# Shaping a nanobody against trehalose 6-phosphate phosphatase

An arginine stands among glutamates on a helix of our target, trehalose 6-phosphate phosphatase from Micrococcales. The site takes in that helix, a neighbouring strand and an acidic patch nearby. All structures here are computed, and each verdict rests on a prediction, with no affinity measured.

Target sequence: MALPASLTAALEELARRPSVLVASDFDGVLAPFVQDPMDAKPLEGTIDDLAALAALPRTHAAVVSGRDLDVLTELTGLEDGSPVTRIGSHGAQSSHDDADDLGEEQQQLLERLTGDLHDVVEAHPGVRLEHKPAATVLHTRGQEEHVAEAAVRSALEVAQRHTGVKVLQGKNVVEMSVVTADKGTALKALQEKVGADAALYIGDDVTDEHAFEVMAEPDVSVKVGEGETAARFRVDSGEQVAEALRLLVRLRREATAS

Starting nanobody: QVQLVESGGGLVQAGGSLRLSCAASGFTDRIVYRYWYRQAPGKEREWVAAINVSSGSTRYADSVKGRFTISRDNAKNTVYLQMNSLKPEDTAVYYCNVAAADRGGWLDFYWGQGTQVTVSA

Computed backbone of the complex, before any changes:
């Protein structure tokens, strides 16, 4: 499938920028939708092309997803040593993060939050905490329903005591974060951290609109599929996304070889 | 913008009843849960009741179960706490709280200023 000529021209211009971030949603963009979400597989070549981009001078690559980071890692096959950044839970989780990225107040907030959550674990033996750089996660898997519900309620009470804590509820998990998280803020934070002059973002749903809304020329924003969008460009399918990434690898190699 | 306006507090004799209200306005994020909390003098704030706005499912602290009822009027964006068989130990400032989901699905929490309930012996 041929890419729209306007998108091709925009990718050519993007590839000539001094420093470039290439980011994409996973589901419906790099991987087709399937009935069992754990059966999702990336289209051939897409993950490899992101890795190839990330290996080029002044070029950075990321996958930005609503999926939990561990699930995203499994489905993409991107290991911890990969140059491709993985951002999960709509921006709340990053494979690129470390404790040095938190401000002092946020670090102190996380410590206080985690300390209070130990009381929840003590009251509900079998409930566990997982520690992430900007969040603490309560796990209730394996507990009877009434125990899990009481632990979740207690964790929500803890979170409510601390200004600046946001909560994401999932099945058998409650993630409590000290940073603001959506795909727009995650994209901009990564772009700033790596020093990219311009970014490409490819997405297909409402959460990706958050990223499109914070992008402007010379950025390239691409919506996959039908629907109203803030993106500058549109493609019809994941196959066109794969073609766009392949083209960008070639263009960026040429631009950075000099 | 975001406002939570509590009303209905006051002085009541033991065994009596009060009905608290909390009207929510100015929210652009989706309201997911509504809560009542209370704080007695010298004590930590404690959870009293919760309602899931969408399903109408309710939960109560053991100390109030059977005496207090949380309910909602989604058209008015208002929740109520019907408090029956009040005891002196129910004396507290009662706070409403909203959990609203942002565009990423993350809950943020909003507090009202509180309304005083005093139960005399």
């Amino acid at each position: 499938m041929a890419l729209p000529a306007s998108l091709t021209a925009a990718l050519e211009e993007l590839a000539r920028r001094p420093s470039v971030l290439v980011a994409s949603d996973f589901d419906g963009v790099l991987a087709p939708f399937v009935q069992d979400p754990m059966d999702a597989k990336p289209l051939e070549g897409t993950i490899d092309d992101l890795a190839a981009l990330a290996a080029l001078p002044r070029t950075h690559a990321a996958v930005v997803s609503g999926r939990d980071l561990d699930v995203l890692t499994e489905l993409t096959g991107l290991e911890d040593g990969s140059p491709v950044t993985r951002i999960g839970s709509h921006g709340a989780q990053s494979s690129h993060d470390d404790a040095d990225d938190l401000g002092e107040e946020q670090q102190q907030l996380l410590e206080r939050l985690t300390g209070d959550l130990h009381d929840v674990v003590e009251a509900h033996p079998g409930v566990r905490l997982e520690h992430k750089p900007a969040a603490t996660v309560l796990h209730t898997r394996g507990q009877e329903e009434h125990v899990a519900e009481a632990a979740v309620r207690s964790a929500l009470e803890v979170a409510q005591r601390h200004t600046g804590v946001k909560v994401l509820q999932g099945k058998n998990v409650v993630e409590m974060s000290v940073v603001t998280a959506d795909k727009g803020t995650a994209l901009k934070a990564l772009q700033e951290k790596v020093g990219a002059d311009a970014a490409l973002y490819i997405g297909d749903d409402v959460t990706d609109e958050h990223a499109f809304e914070v992008m402007a020329e010379p950025d390239v924003s691409v919506k996959v599929g039908e629907g109203e969008t803030a993106a500058r460009f549109r493609v019809d399918s994941g196959e066109q996304v794969a073609e766009a990434l392949r083209l960008l690898v070639r263009l960026r190699r040429e631009a950075t070889a000099s | 913008q975001v406002q939570l306006v509590e009303s209905g507090g006051g002085l009541v004799q033991a065994g009596g009843s009060l009905r608290l209200s909390c009207a929510a306005s100015g929210f652009t994020d989706r309201i997911v849960y509504r809560y009542w909390y209370r704080q007695a003098p010298g004590k930590e704030r404690e959870w009293v009741a919760a309602i899931n706005v969408s399903s109408g499912s309710t939960r109560y602290a053991d100390s109030v179960k059977g005496r207090f009822t949380i309910s909602r009027d989604n058209a008015k964006n208002t929740v109520y706490l019907q408090m029956n068989s009040l005891k002196p130990e129910d004396t507290a400032v009662y706070y409403c709280n909203v959990a609203a989901a942002d565009r990423g699905g993350w809950l943020d929490f909003y507090w009202g200023q509180g309304t005083q309930v005093t139960v005399s012996a």

Residues are numbered sequentially along each chain, without an antibody scheme. Each candidate carries a replacement in the incumbent, the best nanobody so far, and is compared with it.

## Trp106→Tyr

What happens when tyrosine takes this CDR3 position?

Result: The candidate ranks worse. The starting tryptophan lies against target Ala92, Lys166, Val167, Leu168, Glu175 and Ser177, whereas the tyrosine version has no reliable docking arrangement. In this starting context, the smaller ring may cover too little surface.

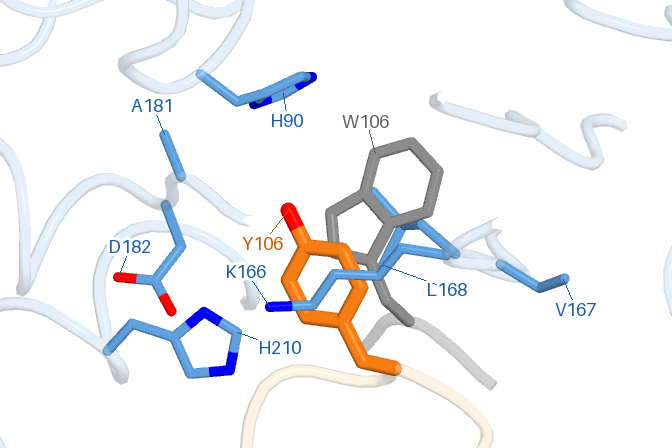
Trp106→Tyr near target Lys166, Val167 and Leu168, with the old side chain gray, the new one orange and target residues blue. Throughout, dashed lines are the polar contacts of just the one model drawn; a bond that most other predictions lack is treated as absent in the text.

## Arg103→Tyr

Can an aromatic ring stand in for this CDR3 arginine?

Result: The replacement is predicted to diminish binding. Arginine forms salt bridges with target Asp182 and Glu213 and rests against His210. The candidate cannot be placed with confidence, plausibly because neutral tyrosine offers this acidic patch no countercharge.

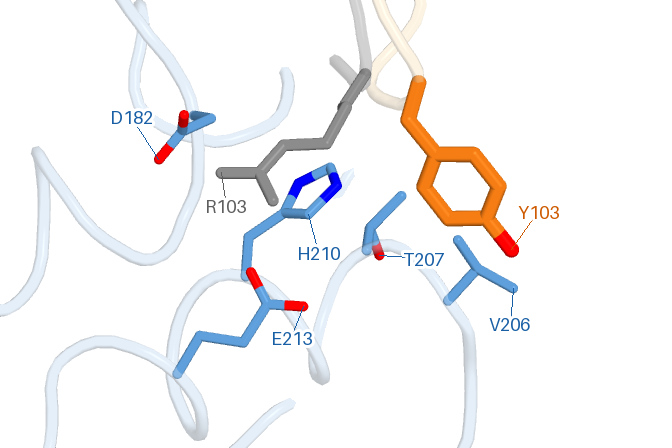
Arg103→Tyr, overlaid on the earlier pose, near target Asp182, His210 and Glu213.

## Arg59→Met

How does methionine fare at this CDR2 position?

Result: It is predicted to boost binding greatly, and the candidate becomes the incumbent. Arginine pairs with target Glu149 but also sits close to the positive Arg153. Methionine nestles against Glu149, Ala150 and Arg153, suggesting that relief from repulsion, with added packing, outweighs the lost salt bridge.

The pose also shifts. Binder Tyr33 gains contact with target Val152 and Leu156, and binder Tyr35 with Arg153, while binder Tyr37 leaves Glu157 and Gln160.

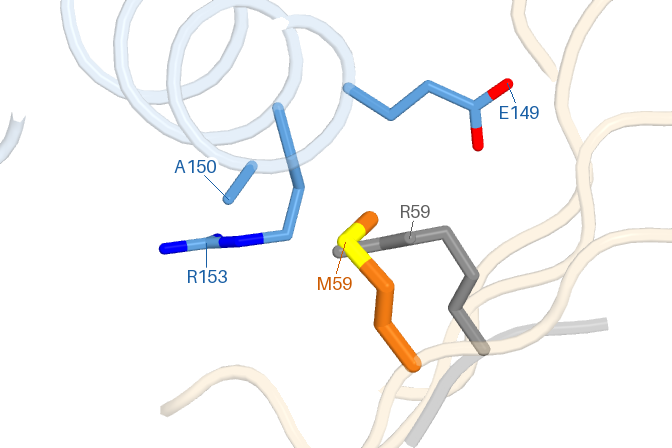
Arg59→Met beside target Glu149, Ala150 and Arg153.

## Gly105→Asn

What does a polar side chain do here in CDR3?

Result: This candidate is inferior by the score. Both residues make a backbone-to-backbone hydrogen bond with target Gln169, but binder Arg103 loses contact with target Glu209, and binder Trp106 with Asp182. Adding a side chain may disturb the shape of the loop.

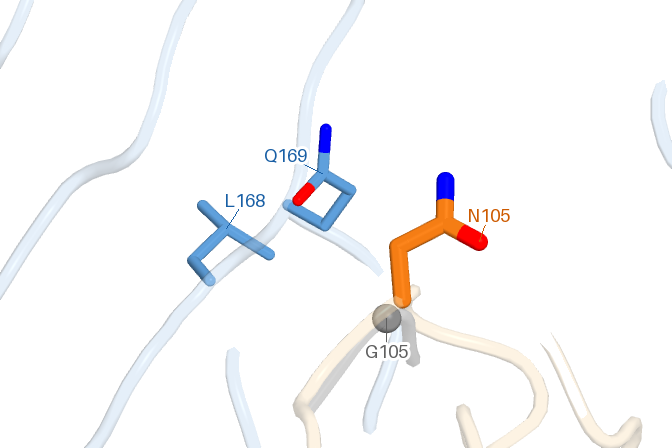
Gly105→Asn near target Leu168 and Gln169, with the old binder overlaid on the new pose.

## Leu107→Tyr

How does a larger, aromatic residue suit this CDR3 position?

Result: The candidate ranks far worse. Leucine packs against target Leu156, Val167 and Gln169, where helix meets strand, and its backbone hydrogen-bonds to that of Val167. Tyrosine yields no dependable pose, perhaps because its rigid ring fits that space poorly.

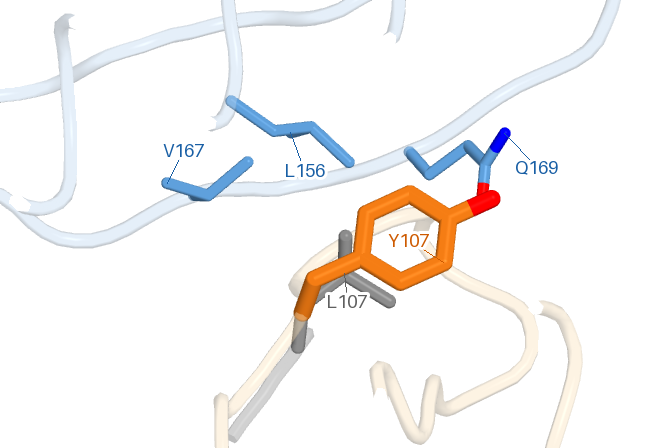
Leu107→Tyr, overlaid on the earlier pose, near target Leu156, Val167 and Gln169.

## Leu107→Ser

What about a small, polar residue in the same place?

Result: Predicted binding diminishes sharply, and the placement is again uncertain. Serine lacks the hydrocarbon bulk that leucine lays against target Leu156 and Val167. Taken together, the two replacements suggest a need for both leucine's shape and its hydrophobicity.

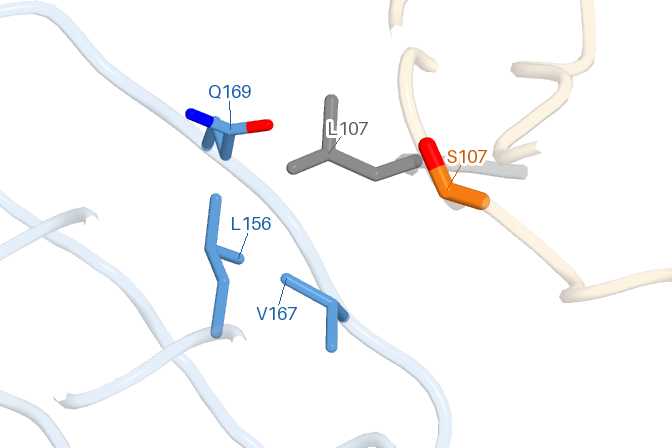
Leu107→Ser near target Leu156, Val167 and Gln169.

## Tyr35→Asn

What follows from trading this CDR1 ring for an amide?

Result: The candidate ranks worse. Tyrosine leans on target Arg153, while asparagine makes no lasting contact, so the ring probably gives that arginine a useful surface.

Elsewhere, binder Tyr37 gains hydrogen bonds to target Glu157 and Gln160, and binder Asp108 a salt bridge with Lys166. These apparently fail to compensate, as binder Tyr33, Asn52 and Trp106 also lose links to target Val152, Glu149 and Asp182, respectively.

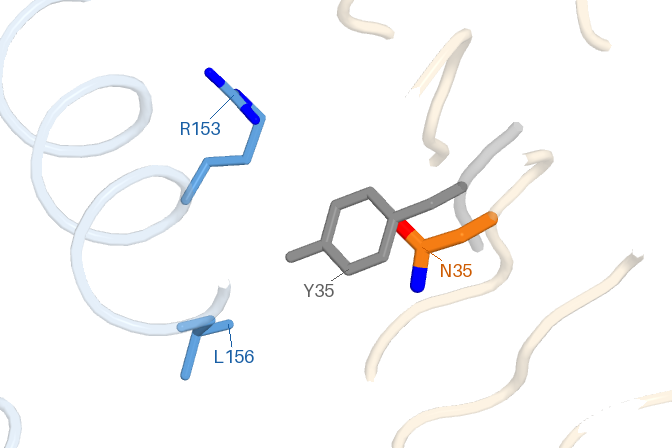
Tyr35→Asn near target Arg153 and Leu156.

## Tyr33→Trp

How does a broader ring perform at this CDR1 position?

Result: The two designs rank about level, so the incumbent stays. Tryptophan keeps tyrosine's packing on target Val152 and Leu156 and its hydrogen bond to Gln169. It packs less on Gln169 but reaches Glu149 and Arg153. Binder Ala50 also meets Arg153, while binder Asn52 loses its hydrogen bond to Glu149. Gains and losses seem to cancel.

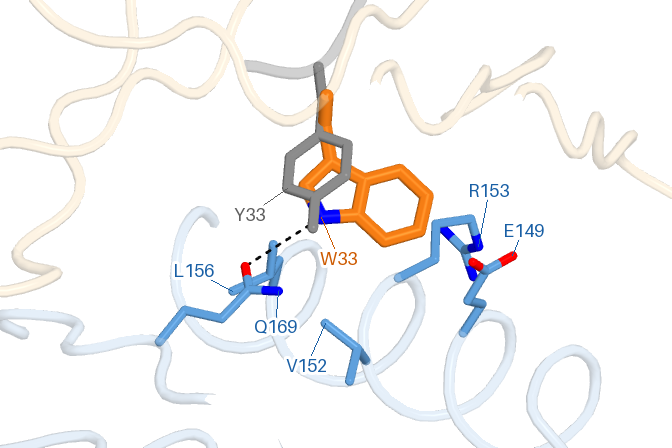
Tyr33→Trp among target Glu149, Val152, Arg153, Leu156 and Gln169.

## Asn97→Asp

What happens when this CDR3 amide becomes an acid?

Result: The candidate is far inferior by the score and has no convincing pose. Asparagine hydrogen-bonds to target Gln160. Aspartate is similar in size, but it cannot donate a side-chain hydrogen bond, and its charge may be costly to bury.

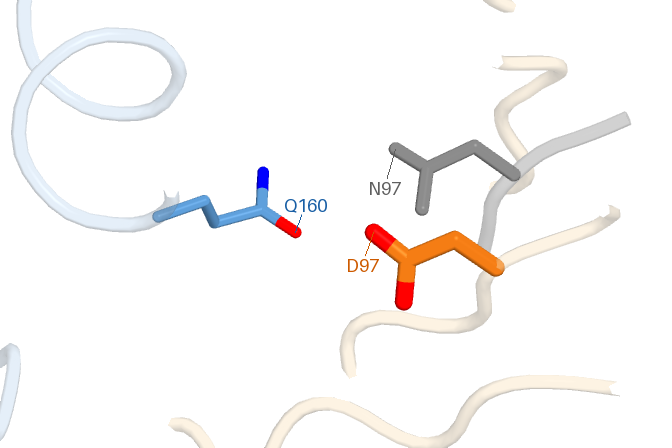
Asn97→Asp beside target Gln160.

## Gly105→Ile

How does a branched hydrophobic residue fare at this CDR3 glycine?

Result: It is predicted to diminish binding severely. Glycine pairs its backbone with that of target Gln169, whereas the isoleucine candidate cannot be reliably docked. Alongside the asparagine result, this suggests that the loop needs glycine's small size or conformational freedom.

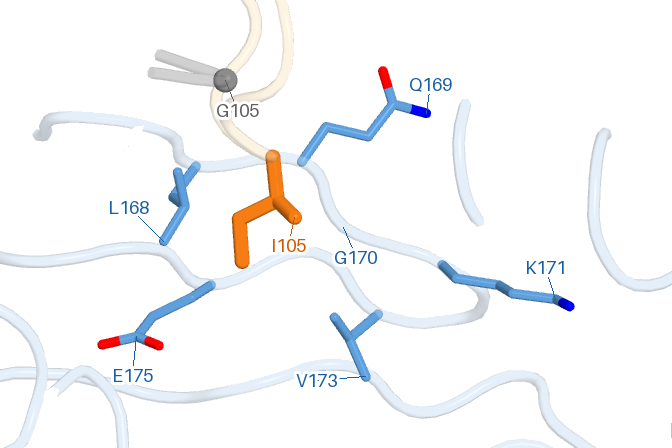
Gly105→Ile, overlaid on the earlier pose, near target Leu168, Gln169 and Gly170.

## Asn52→Asp

What does a negative charge do at this CDR2 position?

Result: The replacement is inferior by the score. Asparagine touches target Glu149 and hydrogen-bonds to it. Aspartate instead sets one negative charge near another, probably turning an attraction into a repulsion.

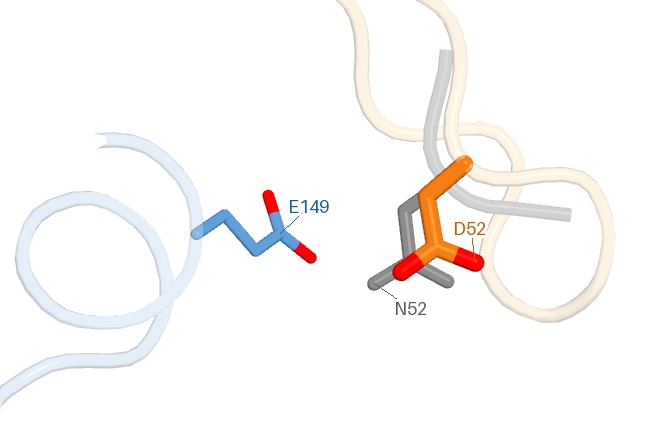
Asn52→Asp beside target Glu149.

## Val32→Thr

Does swapping a methyl for a hydroxyl matter here in CDR1?

Result: The candidate ranks far worse, with no trustworthy pose. Valine only grazes target Gln169, so its contacts do not explain an effect this large.

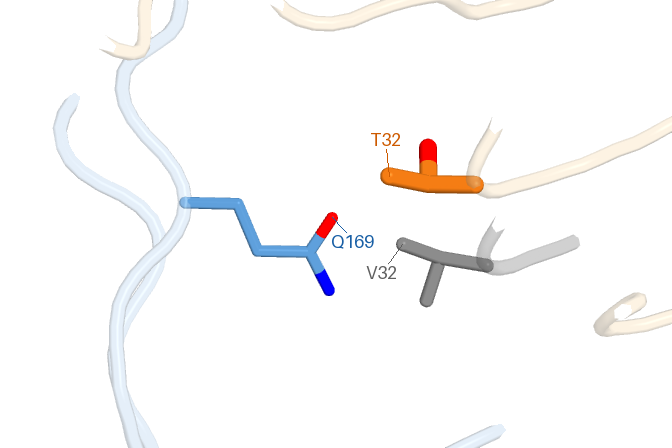
Val32→Thr near target Gln169.

## Trp106→Tyr with Met59 in place

How does this CDR3 replacement fare in the current incumbent?

Result: This time it is predicted to boost binding, and it is carried forward. In the shifted pose, tryptophan touches target Lys166, Val167, Leu168, Asp182 and His210, hydrogen-bonding to the last. Tyrosine keeps only the packing on Lys166, Leu168 and His210, so the contacts do not explain the gain.

The same replacement ranked worse alongside Arg59. Its value evidently depends on the background, perhaps because the shifted pose suits a smaller ring.

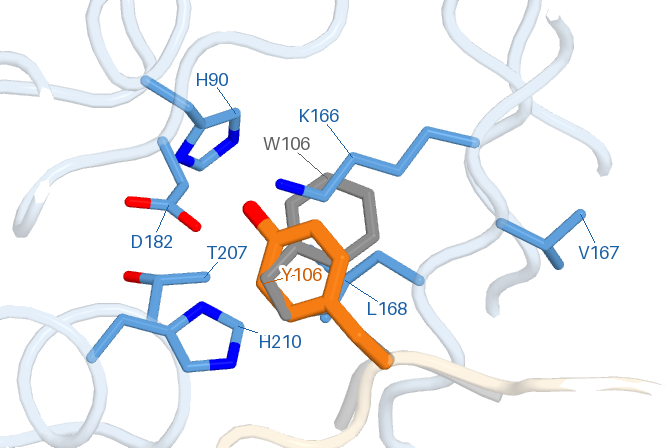
Trp106→Tyr near target Lys166, Leu168, Asp182 and His210.

## Asn97→Leu

Can a nonpolar residue of similar size serve at this CDR3 position?

Result: Predicted binding diminishes steeply, and the pose is unresolved. Leucine's side chain cannot reproduce asparagine's hydrogen bond to target Gln160. Since aspartate also fares badly, the position seems to call for a neutral, polar group.

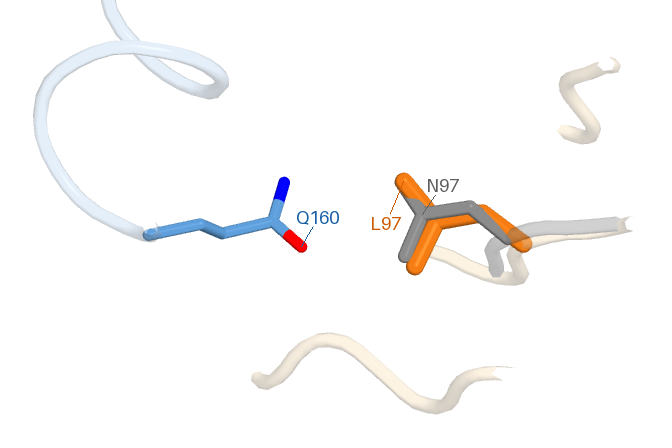
Asn97→Leu, overlaid on the earlier pose, beside target Gln160.

## Tyr106→Ser

What happens if this CDR3 residue keeps a hydroxyl but has no ring?

Result: The candidate is far inferior by the score, and no credible pose emerges. Tyrosine spans target Lys166, Leu168 and His210, a surface that serine is probably too short to cover.

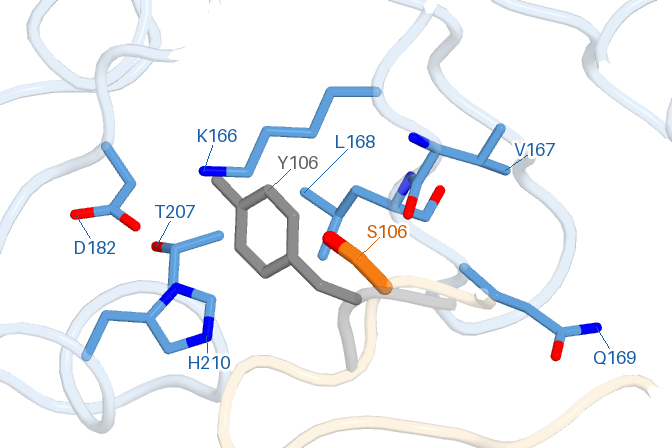
Tyr106→Ser, overlaid on the earlier pose, near target Lys166, Leu168 and His210.

## The resulting design

The best design overall carries Arg59→Met/Trp106→Tyr. It ranks far better than the starting nanobody, and its interface is predicted with confidence.

Final nanobody: QVQLVESGGGLVQAGGSLRLSCAASGFTDRIVYRYWYRQAPGKEREWVAAINVSSGSTMYADSVKGRFTISRDNAKNTVYLQMNSLKPEDTAVYYCNVAAADRGGYLDFYWGQGTQVTVSA

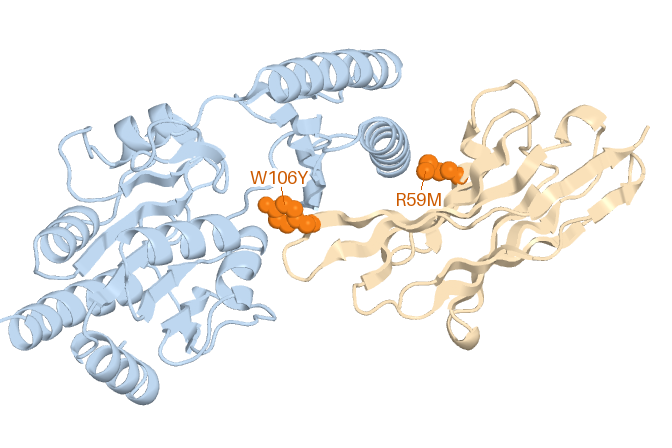
The final complex, with the target pale blue, the binder pale orange and the side chains that differ from the start as orange spheres.

## What this target wants

Along the helix, the predictions favor uncharged binder residues: methionine at 59 and tyrosine at 35 against target Arg153, with Trp47 alongside. Either tyrosine or tryptophan serves at 33, over target Val152 and Leu156. The amides of binder Asn52 and Asn97 suit target Glu149 and Gln160, respectively.

Along the strand, they favor binder Gly105 and Leu107, whose backbones pair with target Gln169 and Val167, while the leucine and binder Phe109 cover target Leu156 and Val167. Position 106 prefers an aromatic ring, with tyrosine ahead once Met59 is present. Binder Arg103, preferred to tyrosine in the starting design, ends up against target Glu209 and Ala230, hydrogen-bonded to the backbone of Thr229.

The predictions argue against like charges near target Arg153 or Glu149, added side chains at binder position 105, and small polar residues at 35, 106 or 107. They also disfavor tyrosine at 107, aspartate or leucine at 97, and, for reasons the contacts leave open, threonine at 32.